# Mutations at the interface between a minibinder and CcmA

The target is the cell shape determination protein CcmA from a Marinimicrobia bacterium: MNKKVQENITTLHKDISFNGKLVASEKIIISGQMEGSLHTSQDLIIEKSGNVKADIKSSNLSLSGVLIGNVDSNGVVTITKSGRMIGDIKSENIIIHAGAQYKGTILTKASERKEKSPKKESRLKTKR

The starting design is a 63-residue minibinder: GITREEARAIIELILKAIFKDGEPSVEDIQDLEIEGDEISVLVVSKRGRENLFIFNPKYLKKN

A model of the two together, with the target as the first chain:
């Protein structure tokens, strides 16, 4: 039996403040402060303690903290109940939970044109 | 400006703070560039973990 396989994760712990560009080939978790540019080919998770002022490129994004900046996602952007975001989102799908706050423009990927049937509209839930 | 030895010491601290199990480490540096005060470092572990950091040490928090 080999050693247990561990998931590769780049974590900016809550006591870390990084200003610059970070590019990873693995999941990134932000619990501290980040300014500049974040790029990963995998998922990005901004935890409740995370405070990010950056442009983001990722697969999925889960936002529970604060994000100021633009997102280019190749997957699903989820803003959880504690998430706060200002900026533009480009993604295939977005999920905004009750309690989240979002201000900006959402541009969905071209694949939504395939679904021409009338759908129940997603309404963004925002609070002042 | 900052020397390569000074940059390497700063990078070691960053990698230890982020990668608590020690991979990647300073021994995995593939490319290190210094332009003025800006450091660009690419680390690639033998397992293929790739991380690129571009930063100015002035803007890093001291613990």
């Amino acid at each position: 039996m080999n050693k247990k396989v561990q998931e590769n994760i780049t974590t900016l712990h809550k006591d870390i403040s990084f200003n610059g560009k970070l590019v990873a080939s693995e999941k990134i978790i932000i619990s501290g402060q980040m300014e500049g540019s974040l790029h990963t080919s995998q998922d990005l998770i901004i935890e409740k303690s995370g405070n990010v002022k950056a442009d983001i490129k990722s697969s999925n994004l889960s936002l529970s903290g604060v994000l100021i900046g633009n997102v280019d996602s190749n997957g699903v952007v989820t803003i959880t109940k504690s998430g706060r975001m200002i900026g533009d989102i480009k993604s295939e799908n977005i999920i905004i939970h009750a309690g989240a706050q979002y201000k900006g423009t959402i541009l969905t990927k071209a694949s939504e044109r395939k679904e021409k049937s009338p759908k129940k509209e997603s309404r963004l839930k925002t609070k002042r | 400006g900052i020397t390569r030895e000074e940059a390497r010491a700063i990078i070691e601290l960053i990698l230890k703070a982020i990668f608590k199990d020690g991979e990647p480490s300073v021994e995995d540096i593939q490319d290190l560039e210094i332009e003025g005060d800006e450091i660009s470092v690419l680390v690639v572990s033998k397992r293929g973990r790739e991380n690129l950091f571009i930063f100015n040490p002035k803007y890093l928090k001291k613990n």

The site spans target residues N8 to E26, mostly β-strand with short loops. The binder's third strand pairs with the backbone of target K21, V23 and S25, while its first helix and the following loop rest against target T10, L12 and I16. All structures are computed, and every statement about binding is a prediction drawn from the modelled interface rather than a measurement.

Each variant is compared with the parent sequence, the best design up to that point. Residues belong to the binder unless marked as the target's.

## A9E+I18A+E27D

Helix residue I18 lies against target L12, whereas A9 in the helix and E27 in a loop make no lasting contact. The predictions suggest that these mutations leave affinity far lower. No reliable complex emerges. Shortening I18 may remove hydrophobic packing, although its effect is not isolated.

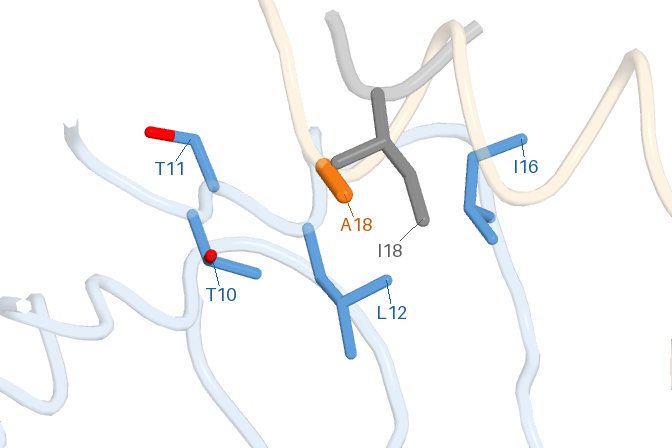
I18A near target T10, L12 and I16, with the old side chain in gray, the new one in orange and target residues in blue. These views use one predicted model apiece and draw its polar contacts as dashes; only those that persist from model to model count as bonds in the text.

## A9E+K62I

Neither A9 nor K62, in the C-terminal loop, steadily touches the target. Following A9E+K62I, the target is expected to be bound better than by the parent sequence, and both mutations are carried forward.

E9 remains out of contact and I62 only grazes target D15. However, K61 and N63 gain backbone hydrogen bonds to target S17 and D15, respectively, while L60 leaves target F18. Isoleucine favors extended backbones and may help align the tail for this pairing.

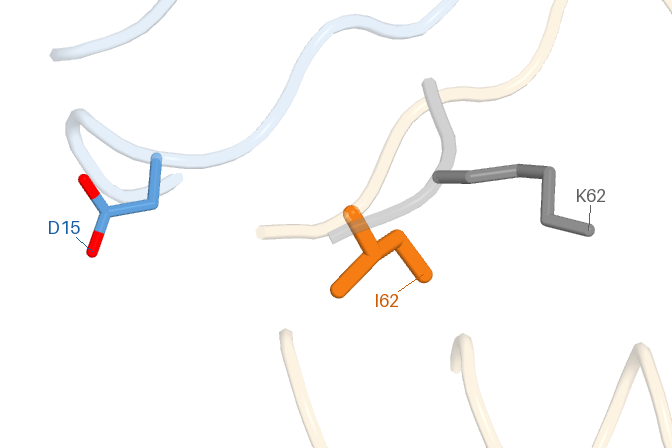
K62I beside target D15, with the old binder superimposed on the new pose.

## I54R+I62F

Strand residue I54 pairs with and packs against target K21, and I62 brushes target D15. Predicted affinity is greatly diminished versus the parent sequence. The binder cannot be placed with confidence; one plausible cause is repulsion between the new arginine and the target lysine.

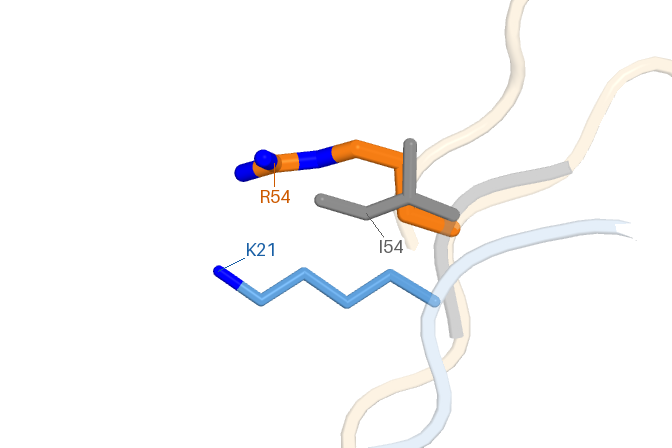
I54R beside target K21.

## I18L+F19Y

In the parent sequence, I18 contacts target T10 and L12, and loop residue F19 also meets target T10. I18L+F19Y is predicted to impair binding severely.

L18 retains only target L12, while Y19 keeps its packing and adds a hydrogen bond to target T10. N51 and L60 gain packing, but R49 loses its bonds to target I9 and E26, and N63 unpairs from target D15. Even conservative changes here may shift the binder enough to disturb distant contacts.

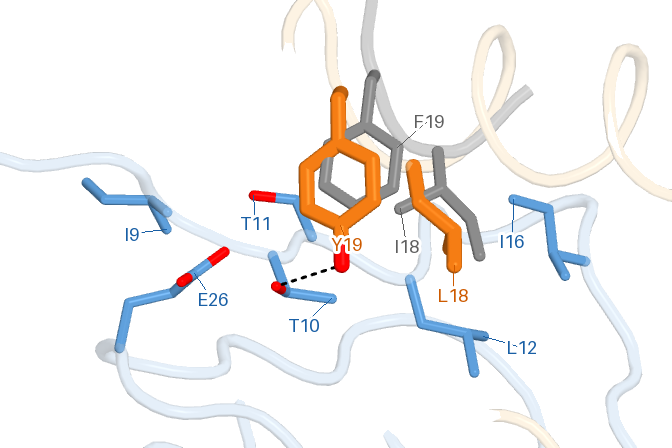
I18L+F19Y with target T10, L12, I16 and E26.

## K61Q+N63Y

K61 and N63 pair with the backbone of target S17 and D15. Against the target, these mutations make for a much worse predicted binder, with no dependable pose. Because the original bonds involve only backbone atoms, the contacts do not explain the loss.

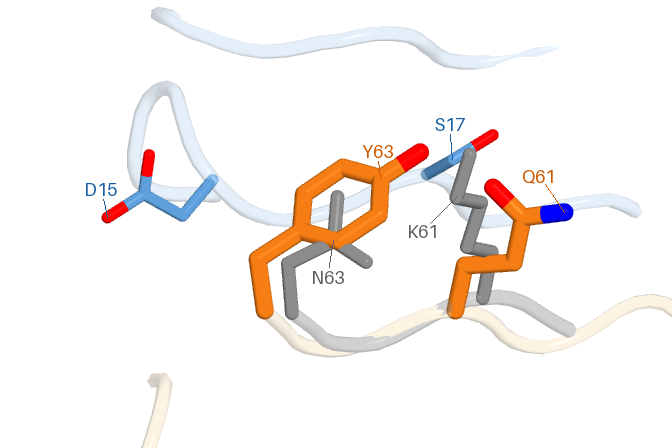
K61Q+N63Y alongside target D15 and S17.

## I18Y+N51F+I62R

I18 rests on target T10 and L12, strand residue N51 hydrogen-bonds to target T10, and I62 skims target D15. With these mutations, computed binding goes down sharply. The arrangement of the complex is uncertain. Tyrosine may crowd the helix contact, and the phenylalanine side chain cannot replace asparagine's hydrogen bond.

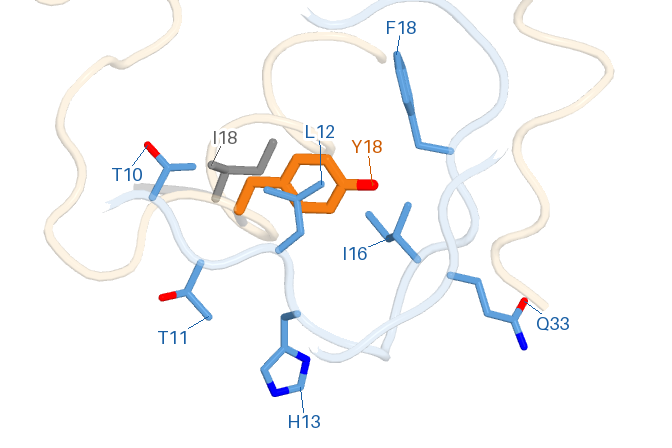
I18Y among target T10, L12, H13, I16 and F18.

## I18S+L52F+F53S

I18 covers target T10 and L12. On the strand, L52 pairs with and lies against target V23, and F53 contacts target F18 and L22. It would seem from the model that these mutations leave affinity much lower. No convincing pose is found, plausibly because two small polar serines replace much of the hydrophobic binding face.

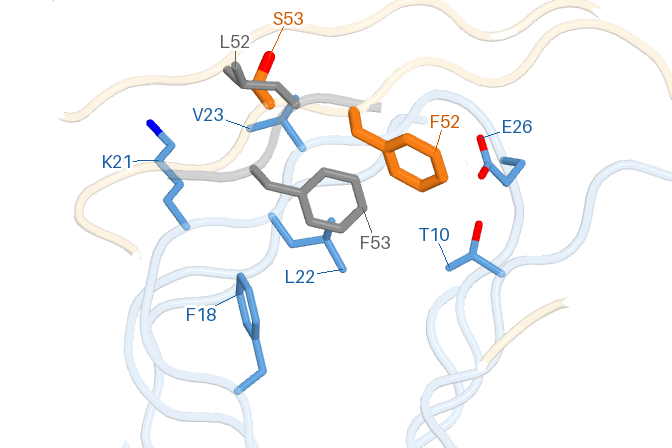
L52F+F53S with target F18, L22 and V23.

## R49E+N51D+I54Y

Strand residue R49 touches target N8, hydrogen-bonds to the backbone of target I9 and forms a salt bridge with target E26. N51 bonds to target T10, and I54 pairs with target K21. Following these mutations, the target is predicted to be bound far worse than by the parent sequence. The new contacts are unresolved, but two added carboxylates near target E26 could turn attraction into repulsion.

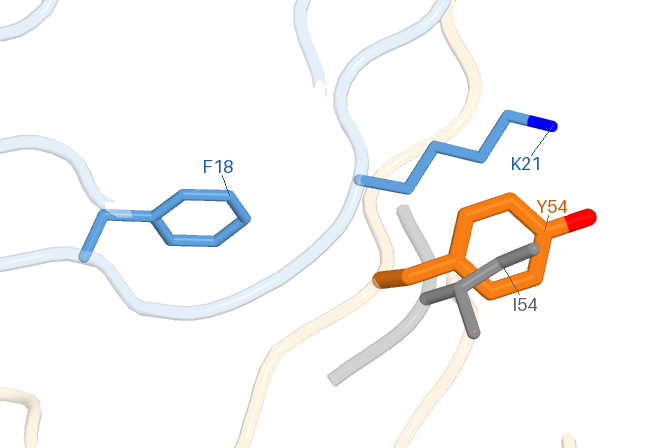
I54Y near target F18 and K21.

## A17I+R49N

Helix residue A17 sits against target I16, and R49 engages target N8, I9 and E26. Modelled affinity is heavily diminished, and no trustworthy complex results. Isoleucine may be too bulky where alanine fits, and neutral asparagine cannot keep the salt bridge; either could be responsible.

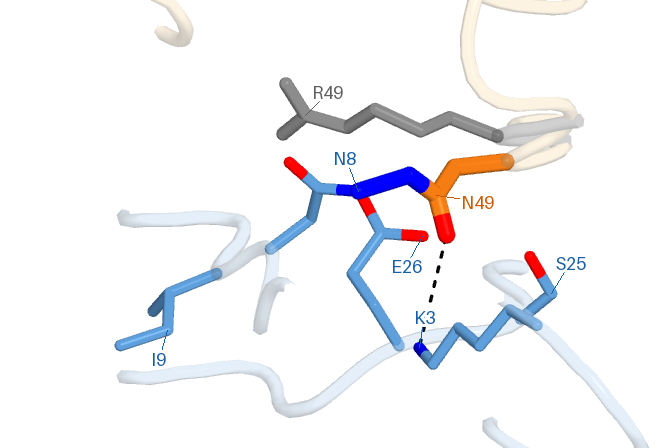
R49N near target N8, I9 and E26.

## L13R+R47T+N51W

Helix residue L13 and loop residue R47 have no persistent contact in the parent sequence, while N51 bonds to target T10. This combination is predicted to improve binding and becomes the parent sequence.

W51 preserves the hydrogen bond and adds packing against target A24 and E26. L60 returns to target F18, although R49 loses its bond to target I9. An indole offers both a hydrogen-bond donor and a broad surface, and R13 and T47 make no steady contact, so tryptophan is a plausible but unproven source of the gain.

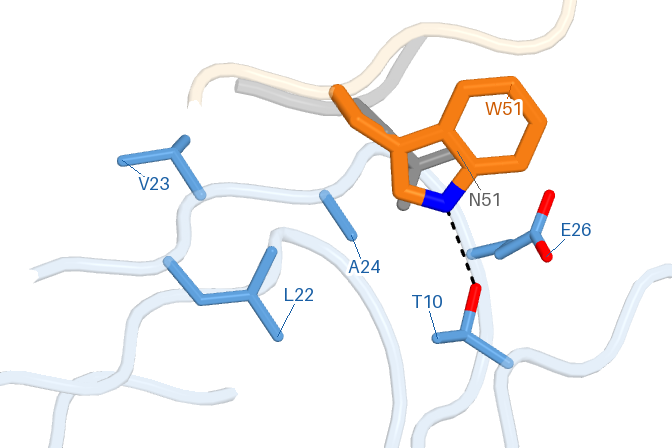
N51W with target T10, A24 and E26.

## F19M+I54M

F19 leans on target T10, and I54 on target K21. The two methionines make for a far worse binder in the prediction. M54 keeps both packing and backbone pairing, but M19 loses steady contact and W51 no longer packs against target A24 or E26. The F19 ring may help seat this end of the interface.

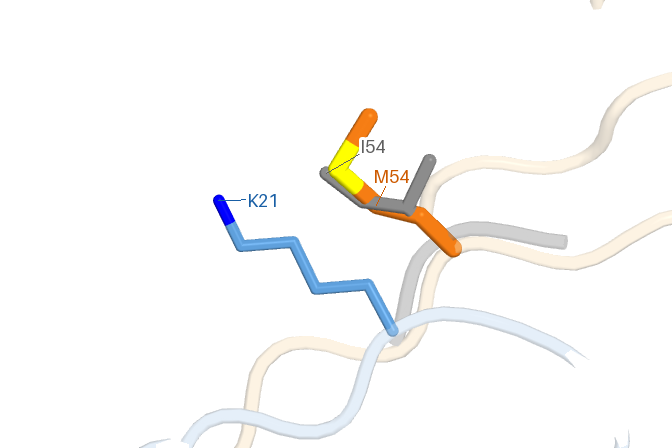
I54M beside target K21.

## I14L+T47R

Neither helix residue I14 nor T47 consistently reaches the target. With I14L+T47R, predicted binding goes up, and this variant becomes the parent sequence.

L14 now meets target F18, and I18 gains a backbone hydrogen bond to target H13. Leucine branches farther from the backbone and suits helices, which may improve the fit. The restored R47 makes no steady contact, although its charge could contribute.

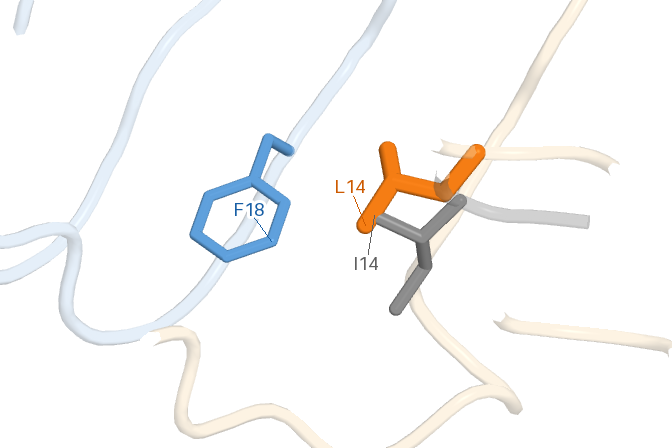
I14L beside target F18.

## W51H+Y59N

W51 bonds to target T10 and covers target A24 and E26, while loop residue Y59 rests on target N19. These mutations would seem to leave computed affinity far lower. The binder has no well-defined placement, perhaps because both replacements are smaller and more polar, reducing packing at separate points.

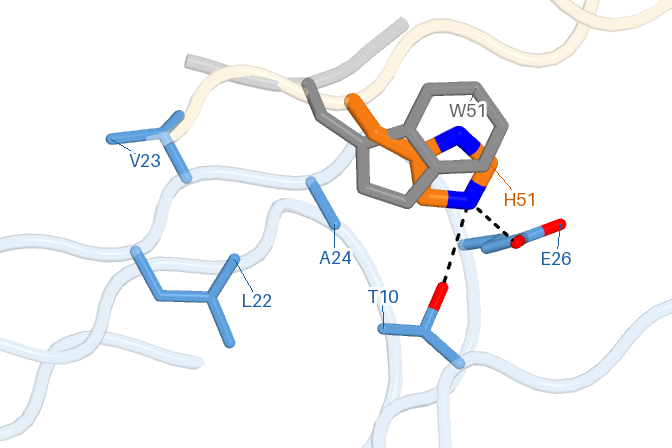
W51H with target T10, A24 and E26.

## I18M+W51L

I18 contacts target L12 and H13, and W51 contacts target T10, A24 and E26. Following I18M+W51L, the target is expected to be bound about as well as by the parent sequence, which is kept.

M18 preserves both contacts, and L51 packs against target T10 and A24 without a hydrogen bond. R49 regains its bond to target I9, while L14 loses target F18. Hydrophobic packing at position 51 may therefore suffice, at least alongside M18.

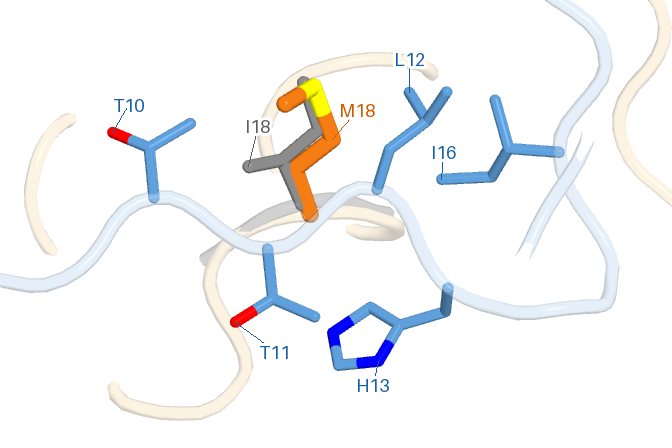
I18M with target L12, H13 and I16.

## R49I+I62E

R49 touches target N8 and forms the salt bridge with target E26, while I62 grazes target D15. Predicted affinity is greatly diminished. I49 contacts the same partners but cannot form a salt bridge, E62 has no steady contact, and the backbone bonds to target H13 and D15 disappear. Lost charge pairing and repulsion from target D15 may both contribute.

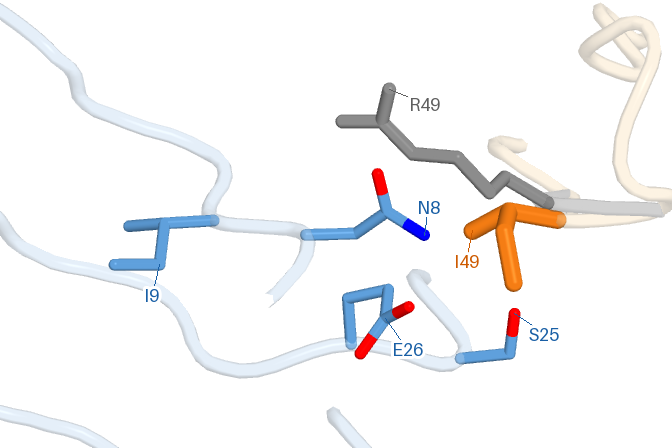
R49I with target N8 and E26.

## W51Y+L52Y

W51 engages target T10, A24 and E26, and L52 pairs with target V23. The two tyrosines are predicted to impair binding strongly.

Y52 keeps leucine's contacts, and Y51 retains the packing but loses the bond to target T10. E50 also loses its bonds to target S25, and I18 its bond to target H13. Since the L51 variant tolerates losing the bond to target T10, disturbed backbone pairing is the likelier explanation.

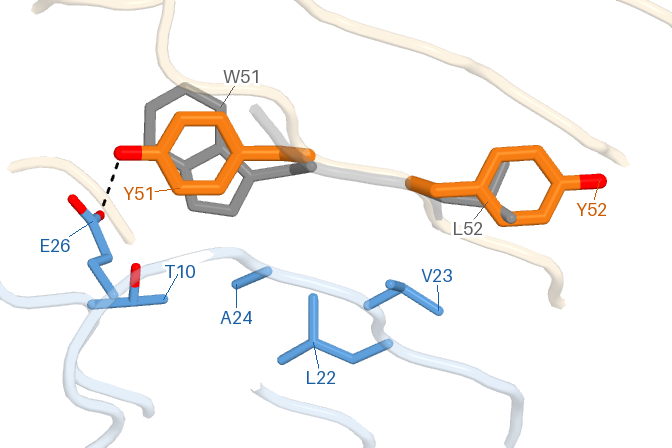
W51Y+L52Y with target T10, V23, A24 and E26.

## The resulting design and the target's preferences

The best design overall carries A9E+L13R+I14L+N51W+K62I and is predicted to bind far better than the starting design: GITREEAREIIERLLKAIFKDGEPSVEDIQDLEIEGDEISVLVVSKRGREWLFIFNPKYLKIN

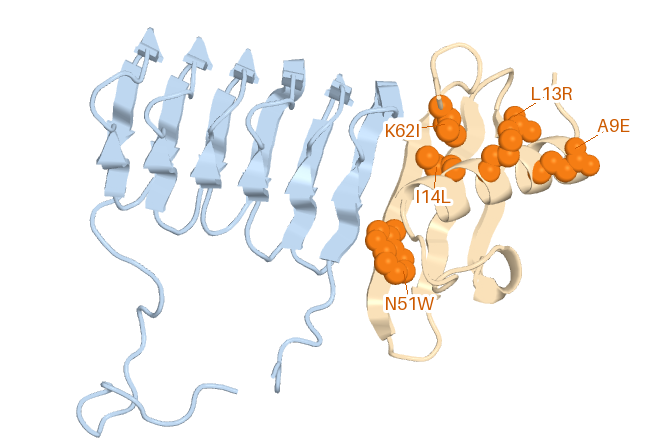
The final complex, with the target in pale blue, the binder in pale orange and side chains that differ from the start as orange spheres.

The predictions favor a binder that follows the target's exposed backbone: E50, L52 and I54 pair with target S25, V23 and K21, and K61 and N63 continue along target S17 and D15. Isoleucine at position 62 appears to support that extension. Beside the pairing, they favor a hydrophobic face, with L14, F53, F55 and L60 around target F18, a small A17 against target I16, isoleucine or methionine at position 18 against target L12, and aromatic F19 and Y59 against target T10 and N19. Near target E26, they favor arginine at position 49 and tryptophan at 51, with leucine comparable at 51 when accompanied by M18.

Because every variant combines mutations, the cautions for single positions are inferences. The predictions argue against shrinking the hydrophobic contacts or making them polar, placing like charges near target D15, K21 or E26, and accepting substitutions, however conservative, that keep local packing at the expense of backbone pairing or the salt bridge.